# Fitting a minibinder to a divalent cation tolerance protein

A polar protein surface is awkward to bind. Its charged side chains and exposed backbone groups are already comfortable in water, and a binder has to compensate them for the water it displaces. This site on the divalent cation tolerance protein from Polynucleobacter poses that problem, mixing acidic side chains and the end of a helix with a few aromatic rings.

Here an 82-residue minibinder is mutated step by step, and each mutant is compared with the best design so far. All structures and outcomes are computed predictions, plausible but untested by experiment.

Target sequence: MDSIYLLITTVASAEEAKNLAQKTVENGLAACAQVQATCHSVYKWQGKLESATEYPIHFKTNESKKCALFQFIKEQHSYDVPEIISLKLDDVDPMYATWLNAQLATK

Starting binder: PGRLMTEEGMRERINRIVDRIEELLREAGELSPDERERLERLRKKMLAEPSKYLSKAADITLAVAQGDYDRADRLMSEVEND

Co-folded model of the target and the binder:
Amino acid sequence: MDSIYLLITTVASAEEAKNLAQKTVENGLAACAQVQATCHSVYKWQGKLESATEYPIHFKTNESKKCALFQFIKEQHSYDVPEIISLKLDDVDPMYATWLNAQLATK
Amino acid sequence: PGRLMTEEGMRERINRIVDRIEELLREAGELSPDERERLERLRKKMLAEPSKYLSKAADITLAVAQGDYDRADRLMSEVEND
């Protein structure tokens, strides 16, 4: 049994989001990558309130590929301090889990 | 948060990536003197245009980490011939 994870990052452009989603699936790091609608982010940076339009991406992956996926995203990410977070999924439909693990079991 | 790297930050990232590629090849017994020299030529070329090559550098590292040396060689050649 291989645990299934949702990994999330945000990027600055639709082009970056599209390329990252394609590469991670093509390279067997994620079974699925879903570019989301844009979001409006608010945060402090060096004491100053900032806002930005960003492109969230949701990746479905498993325990065996999670670290490689994380590293791949981190290495090419355009942000200085990127959001790259993961959640372990408590419940996954068995047919979806079987499909997902099959996608990630081969190179 | 949503703050783009500076060009200097991208160069720093490329240096770390090339160092990582070298280490992966060394650990795998695939780092000959010729490959080390090749990596240094690639480093120089990528550092001259860091925003252009950051993504490709990450692709090369992944190929090497997966043991896909034919793909790594093709990707390196794409940089060399660009």

At the start, the binder's N-terminal loop lies along the target's Tyr43, Trp45 and the loop from Ser78 to Val81. Its first and third helices meet the target helix carrying Glu75 and Gln76, and the third also reaches the target's Lys23.

## Methionine 5 to leucine

In the binder's loop, Met5 rests against the target's Ser78 and Asp80 and shares a backbone hydrogen bond with Ser78. Leucine is predicted to leave binding about the same, so methionine stays. Leu5 preserves these contacts and adds the target's Tyr79, while the binder's Arg13 loses hold of Glu75 on the target. A similarly sized aliphatic side chain seems acceptable.

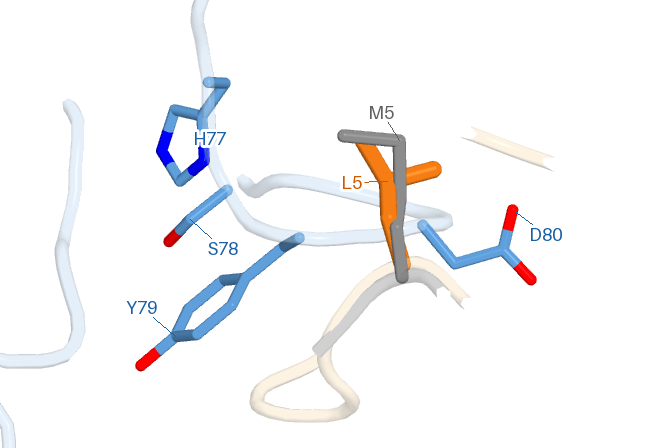
Methionine 5 to leucine, with the old side chain gray, the new one orange, and the target's His77, Ser78, Tyr79 and Asp80 blue. These views use one predicted model apiece and draw its polar contacts as dashes; the text counts only contacts that most of the models share.

## Proline 1 to glycine

The binder's Pro1 nestles against the target's Tyr43, Trp45 and Val81. Replacing it with glycine is predicted to impair binding. The new backbone hydrogen-bonds to the target's Glu54, but the ring's packing disappears, as does the bond from the binder's Gly2 to Tyr43. An exposed polar contact is probably poor compensation.

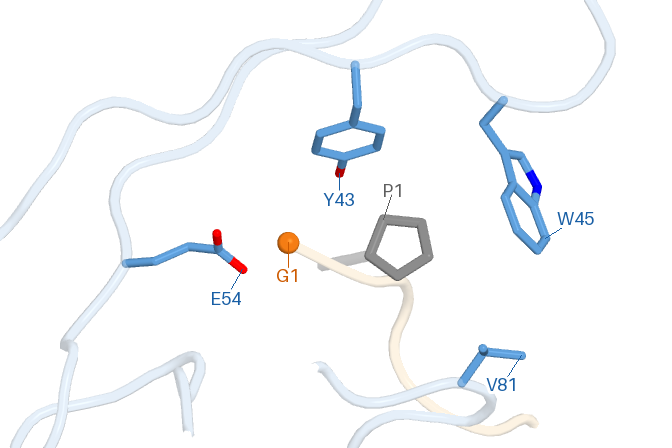
Proline 1 to glycine, near the target's Tyr43, Trp45, Glu54 and Val81.

## Isoleucine 17 to arginine

Ile17, in the binder's first helix, leans on the target's Glu75. Arginine here is predicted to impair binding severely. The mutant cannot be placed reliably on the target, so its contacts are unknown. Although the charge complements glutamate, the long side chain may not fit.

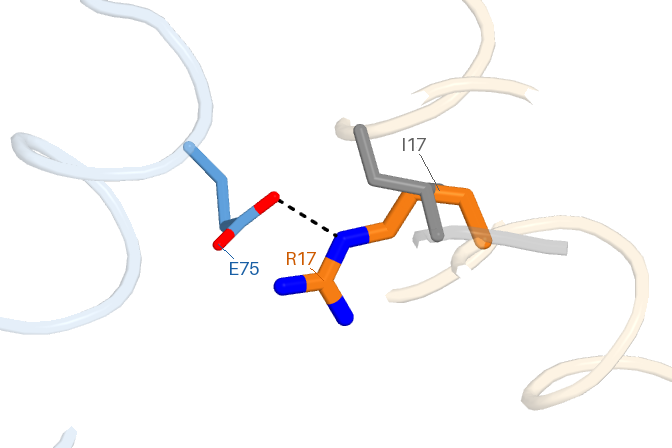
Isoleucine 17 to arginine, beside the target's Glu75.

## Serine 55 to tyrosine

From the binder's third helix, Ser55 hydrogen-bonds to the target's Lys23. With tyrosine, predicted binding is greatly impaired. The ring lies against the target's Gln76, which loses contact with the binder's Leu54, and the Lys23 bond is gone. The position appears to suit a hydroxyl held close to the backbone.

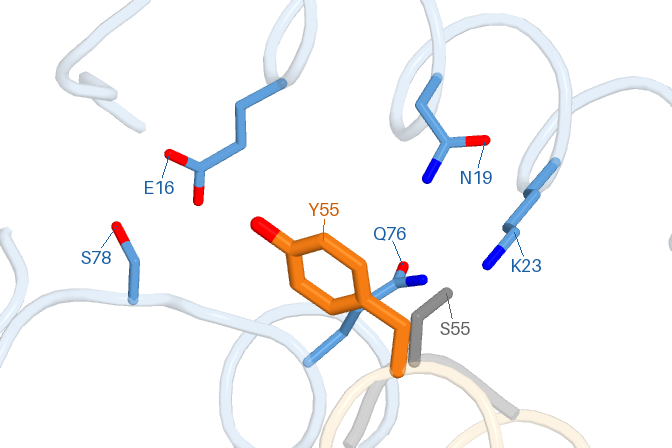
Serine 55 to tyrosine, with target residues including Asn19, Lys23 and Gln76.

## Aspartate 70 to alanine

Asp70 sits in the binder's fourth helix and has no lasting contact with the target. Alanine makes essentially no difference to predicted binding and is not adopted. It finds no partner either, as seems natural so far from the interface.

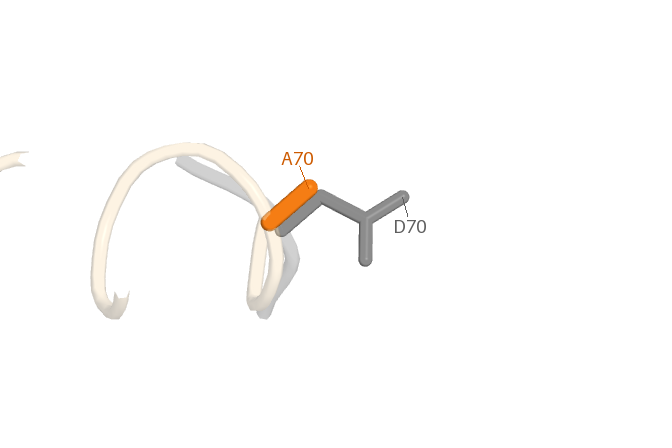
Aspartate 70 to alanine, with no target residue near enough to show.

## Arginine 13 to tryptophan

Arg13 reaches from the binder's first helix to hydrogen-bond with the backbone of the target's Lys74, Glu75 and His77. Tryptophan is predicted to impair binding sharply, and no dependable bound arrangement emerges. Carbonyl oxygens at a helix end welcome positively charged hydrogen-bond donors, and a bulky, neutral indole probably cannot cap them as arginine does.

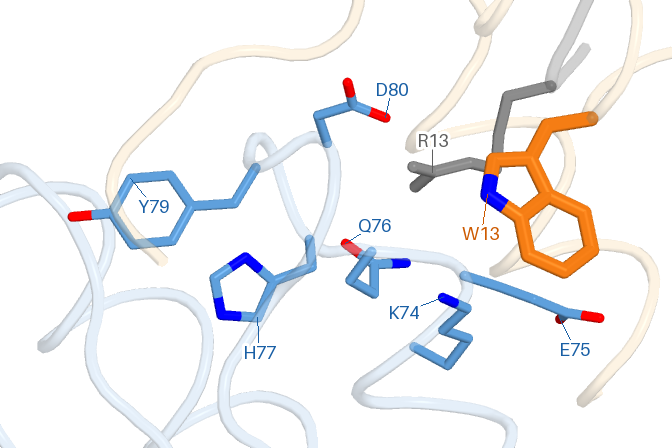
Arginine 13 to tryptophan, with the target's Lys74 through His77, Tyr79 and Asp80.

## Threonine 61 to serine

Thr61, in the binder's third helix, only grazes the target's Glu75. Serine is predicted to improve binding, and this mutant becomes the best design so far. Ser61 hydrogen-bonds to Glu75, while the target's Gln76 gains a bond from the binder's Ser55 and loses its packing with Leu54. Removing threonine's methyl group may free the hydroxyl to turn toward the carboxylate.

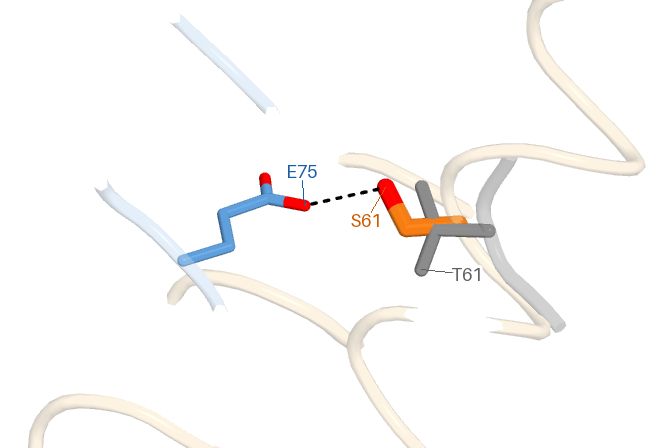
Threonine 61 to serine, beside the target's Glu75.

## Arginine 20 to alanine

In the binder's first helix, Arg20 lies against the target's Gln71 and forms a salt bridge with Glu75. Trimming it to alanine is predicted to impair binding. Ala20 holds neither partner, and the binder's Ser55 and Ser61 lose their bonds to the target's Gln76 and Glu75, although Leu54 regains its packing. The salt bridge may help steady the surrounding network.

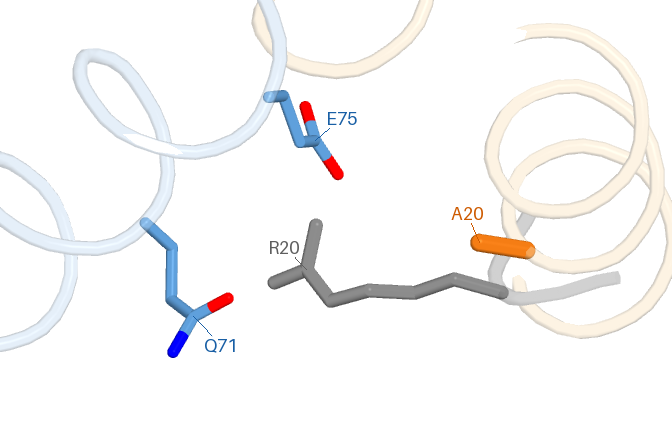
Arginine 20 to alanine, with the target's Gln71 and Glu75.

## Arginine 20 to aspartate

This mutation reverses the charge of the same binder arginine, the partner of the target's Glu75. The prediction is a large impairment of binding. Asp20 puts a negative charge near Glu75, and the same serine bonds vanish. Repulsion likely adds to the cost of the missing salt bridge.

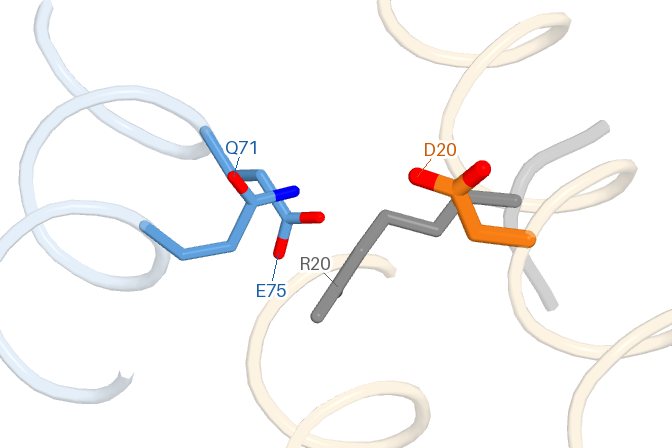
Arginine 20 to aspartate, with the target's Gln71 and Glu75.

## Methionine 5 to tyrosine

Tyrosine puts an aromatic ring where the binder's Met5 meets the target's Ser78 and Asp80. It is predicted to impair binding heavily. No trustworthy placement is available to inspect, but since leucine is tolerated, the ring may simply be too large and rigid.

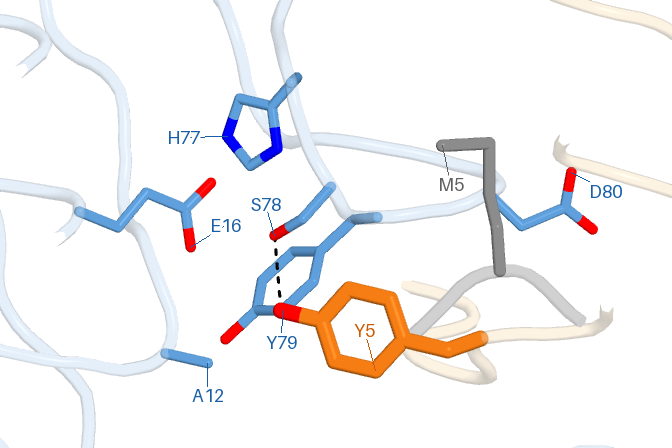
Methionine 5 to tyrosine, with the target's Ala12, Glu16 and His77 through Asp80.

## Proline 1 to glycine, with serine 61

Glycine again replaces the binder's proline beside the target's Tyr43, Trp45 and Val81, now in the design carrying Ser61. Here too it is predicted to impair binding. Gly1 bonds through its backbone to the target's Glu54, and the binder's Ser55 lets go of the target's Gln76. Lost ring packing remains the likely cause.

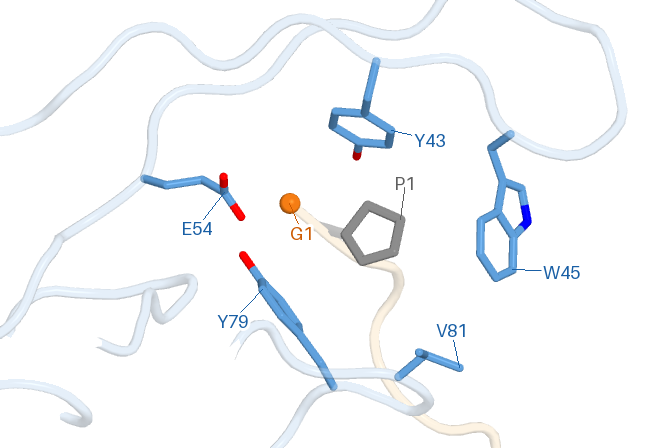
Proline 1 to glycine, among the target's Tyr43, Trp45, Glu54, Tyr79 and Val81.

## Leucine 54 to lysine

Leu54, in the binder's third helix, now just brushes the target's Glu75, Gln76 and His77. The change to lysine is predicted to improve binding, and it joins Ser61 in the best design so far. Lys54 hydrogen-bonds to the backbone of Gln76, which also gains bonds from the binder's Asp59 and the backbone of Ser55. An amine probably serves this helix end better than a loosely placed hydrocarbon.

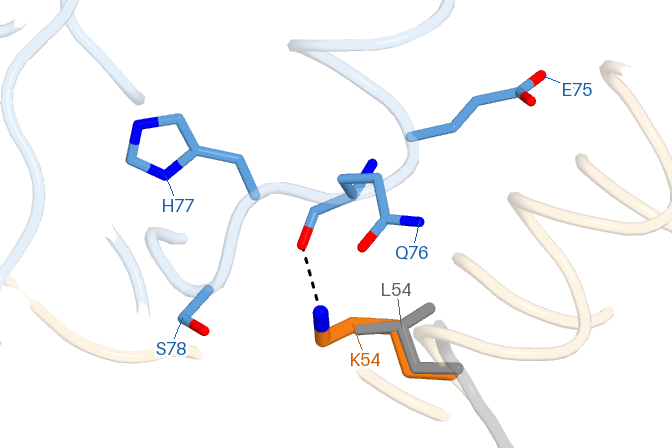
Leucine 54 to lysine, with the target's Glu75 through Ser78.

## Methionine 5 to arginine

Arginine brings a positive charge to the binder's Met5 position, against the target's Ser78 and Asp80. Predicted binding is strongly impaired. Yet Arg5 keeps the old contacts, forms a salt bridge with Asp80 and bonds to the backbone of the target's His77 and Tyr79, while the binder's Leu4 slips off Ser78. These contacts do not explain so large a loss, though stripping water from the charge may be costly.

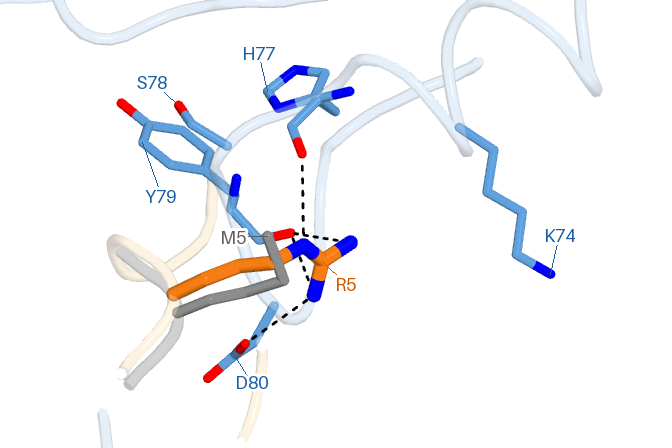
Methionine 5 to arginine, with the target's Lys74 and His77 through Asp80.

## Arginine 20 to tyrosine

The binder's Arg20 offers both packing against the target's Gln71 and a charge for Glu75. Exchanging it for tyrosine is predicted to impair binding. The ring still meets Gln71 but makes no salt bridge, suggesting that packing alone is not enough.

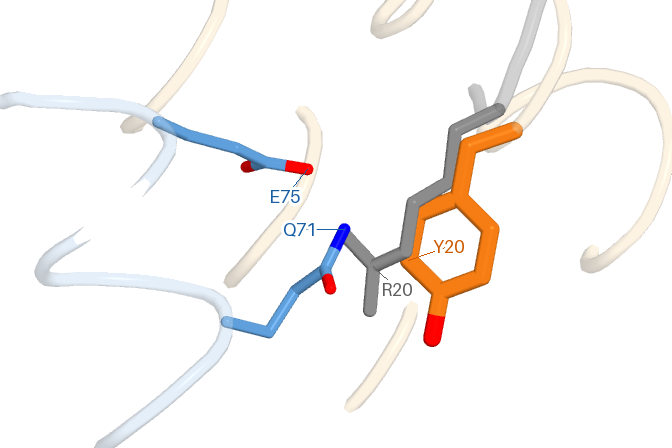
Arginine 20 to tyrosine, with the target's Gln71 and Glu75.

## Arginine 3 to leucine

Arg3, in the binder's loop, rests on the target's Trp45, forms a salt bridge with Glu50 and pairs backbone to backbone with Asp80. Leucine is predicted to impair binding greatly. It retains the Trp45 and Asp80 contacts, which points to the lost Glu50 salt bridge as the probable reason.

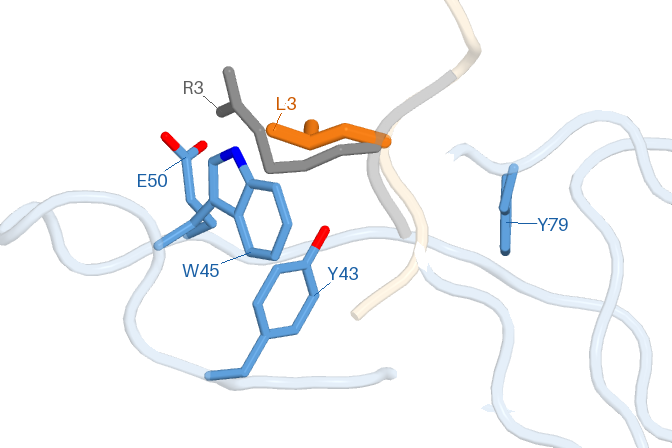
Arginine 3 to leucine, with the target's Tyr43, Trp45, Glu50 and Tyr79.

## Lysine 54 to histidine

The binder's Lys54 donates a hydrogen bond to the backbone of the target's Gln76. With histidine, predicted binding is about unchanged, so lysine remains. His54 lies against Gln76 and bonds to the backbone of the target's Glu75 instead. Either donor can apparently satisfy this helix end.

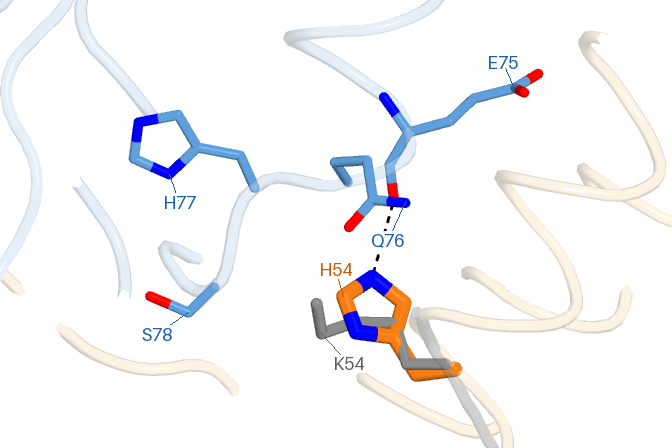
Lysine 54 to histidine, with the target's Glu75 through Ser78.

## Arginine 20 to threonine

Threonine places a short polar group where the binder's Arg20 spans the gap to the target's Gln71 and Glu75. This is predicted to impair binding severely. Thr20 makes no stable contact. Elsewhere, the binder's Arg13 loses a bond to the target's Tyr79 backbone, and Lys54 gains one to the target's His77. The missing salt bridge likely matters, and threonine's poor fit in helices may add to the cost.

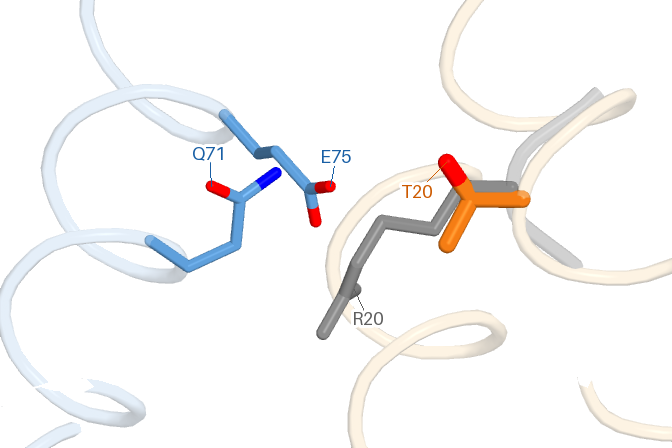
Arginine 20 to threonine, with the target's Gln71 and Glu75.

## Glycine 2 to tyrosine

Gly2, in the binder's loop, skims the target's Tyr43, Glu54 and Tyr79. Adding a tyrosine side chain is predicted to impair binding. The ring finds no consistent partner, and the loop may depend on glycine's small size or flexibility.

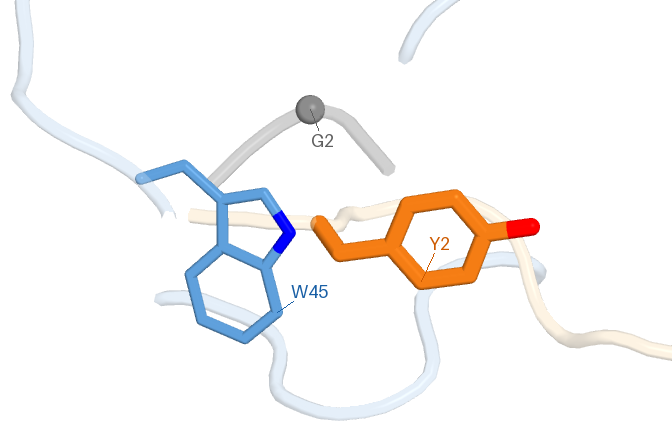
Glycine 2 to tyrosine near the target's Trp45, with the old binder superimposed on the new pose.

## Serine 55 to threonine

The binder's Ser55 now hydrogen-bonds to the target's Lys23 and Gln76, and its backbone also bonds to Gln76. Threonine, larger by a methyl group, is predicted to impair binding. It keeps the backbone bond and presses against Gln76, but the side-chain bonds are lost. As with tyrosine, extra bulk seems to misplace the hydroxyl, and a new bond from the binder's Lys54 to the target's His77 backbone does not compensate.

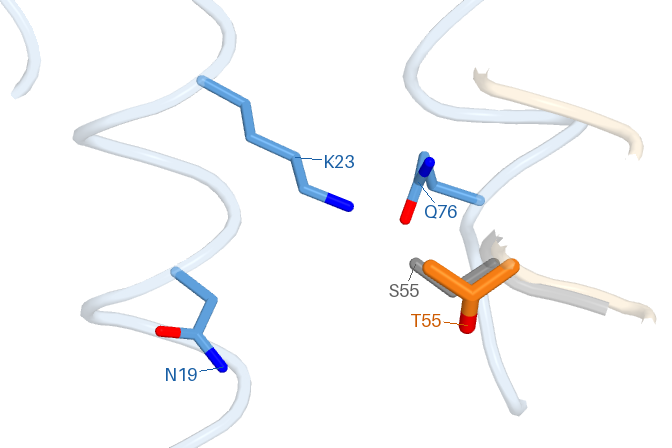
Serine 55 to threonine, with the target's Asn19, Lys23 and Gln76.

## What this target wants from a binder

The best design overall carries threonine 61 to serine and leucine 54 to lysine. Together they are predicted to improve binding greatly over the start, and the interface is modelled with confidence.

Final binder: PGRLMTEEGMRERINRIVDRIEELLREAGELSPDERERLERLRKKMLAEPSKYKSKAADISLAVAQGDYDRADRLMSEVEND

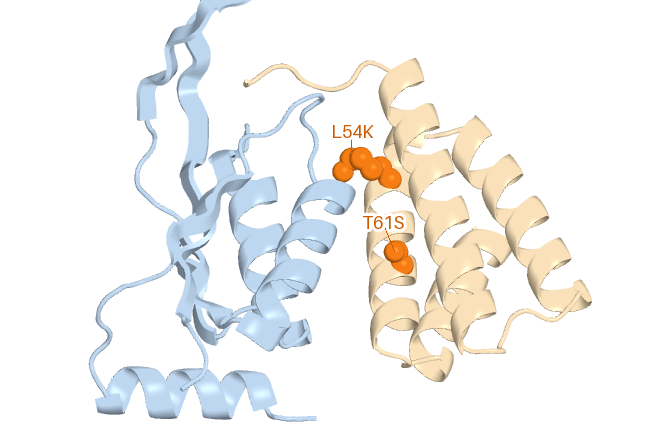
The final complex, with the target pale blue, the binder pale orange and the side chains that differ from the start as orange spheres.

The predictions favor hydrogen-bond donors aimed at the target backbone from Lys74 to His77: arginine at binder position 13, and lysine or histidine at 54. They also favor arginines at binder positions 3 and 20, paired with the target's Glu50 and Glu75. At binder positions 55 and 61, serine suits the target's Lys23, Gln76 and Glu75 better than even the slightly larger threonine.

Nonpolar packing supports this polar network. In the binder, the predictions favor proline at 1, a compact glycine at 2, methionine or leucine at 5, and isoleucine over arginine at 17. The binder's Leu4, Ala58, Asp59, Leu62 and Gln66 also line the modelled interface, but their preferences are untested.

The changes to avoid, by these predictions, are removing the interface arginines, placing an acid beside the target's Glu75, enlarging binder positions 2 or 55, and putting tyrosine or arginine at 5, even where the new side chain appears to offer extra contacts.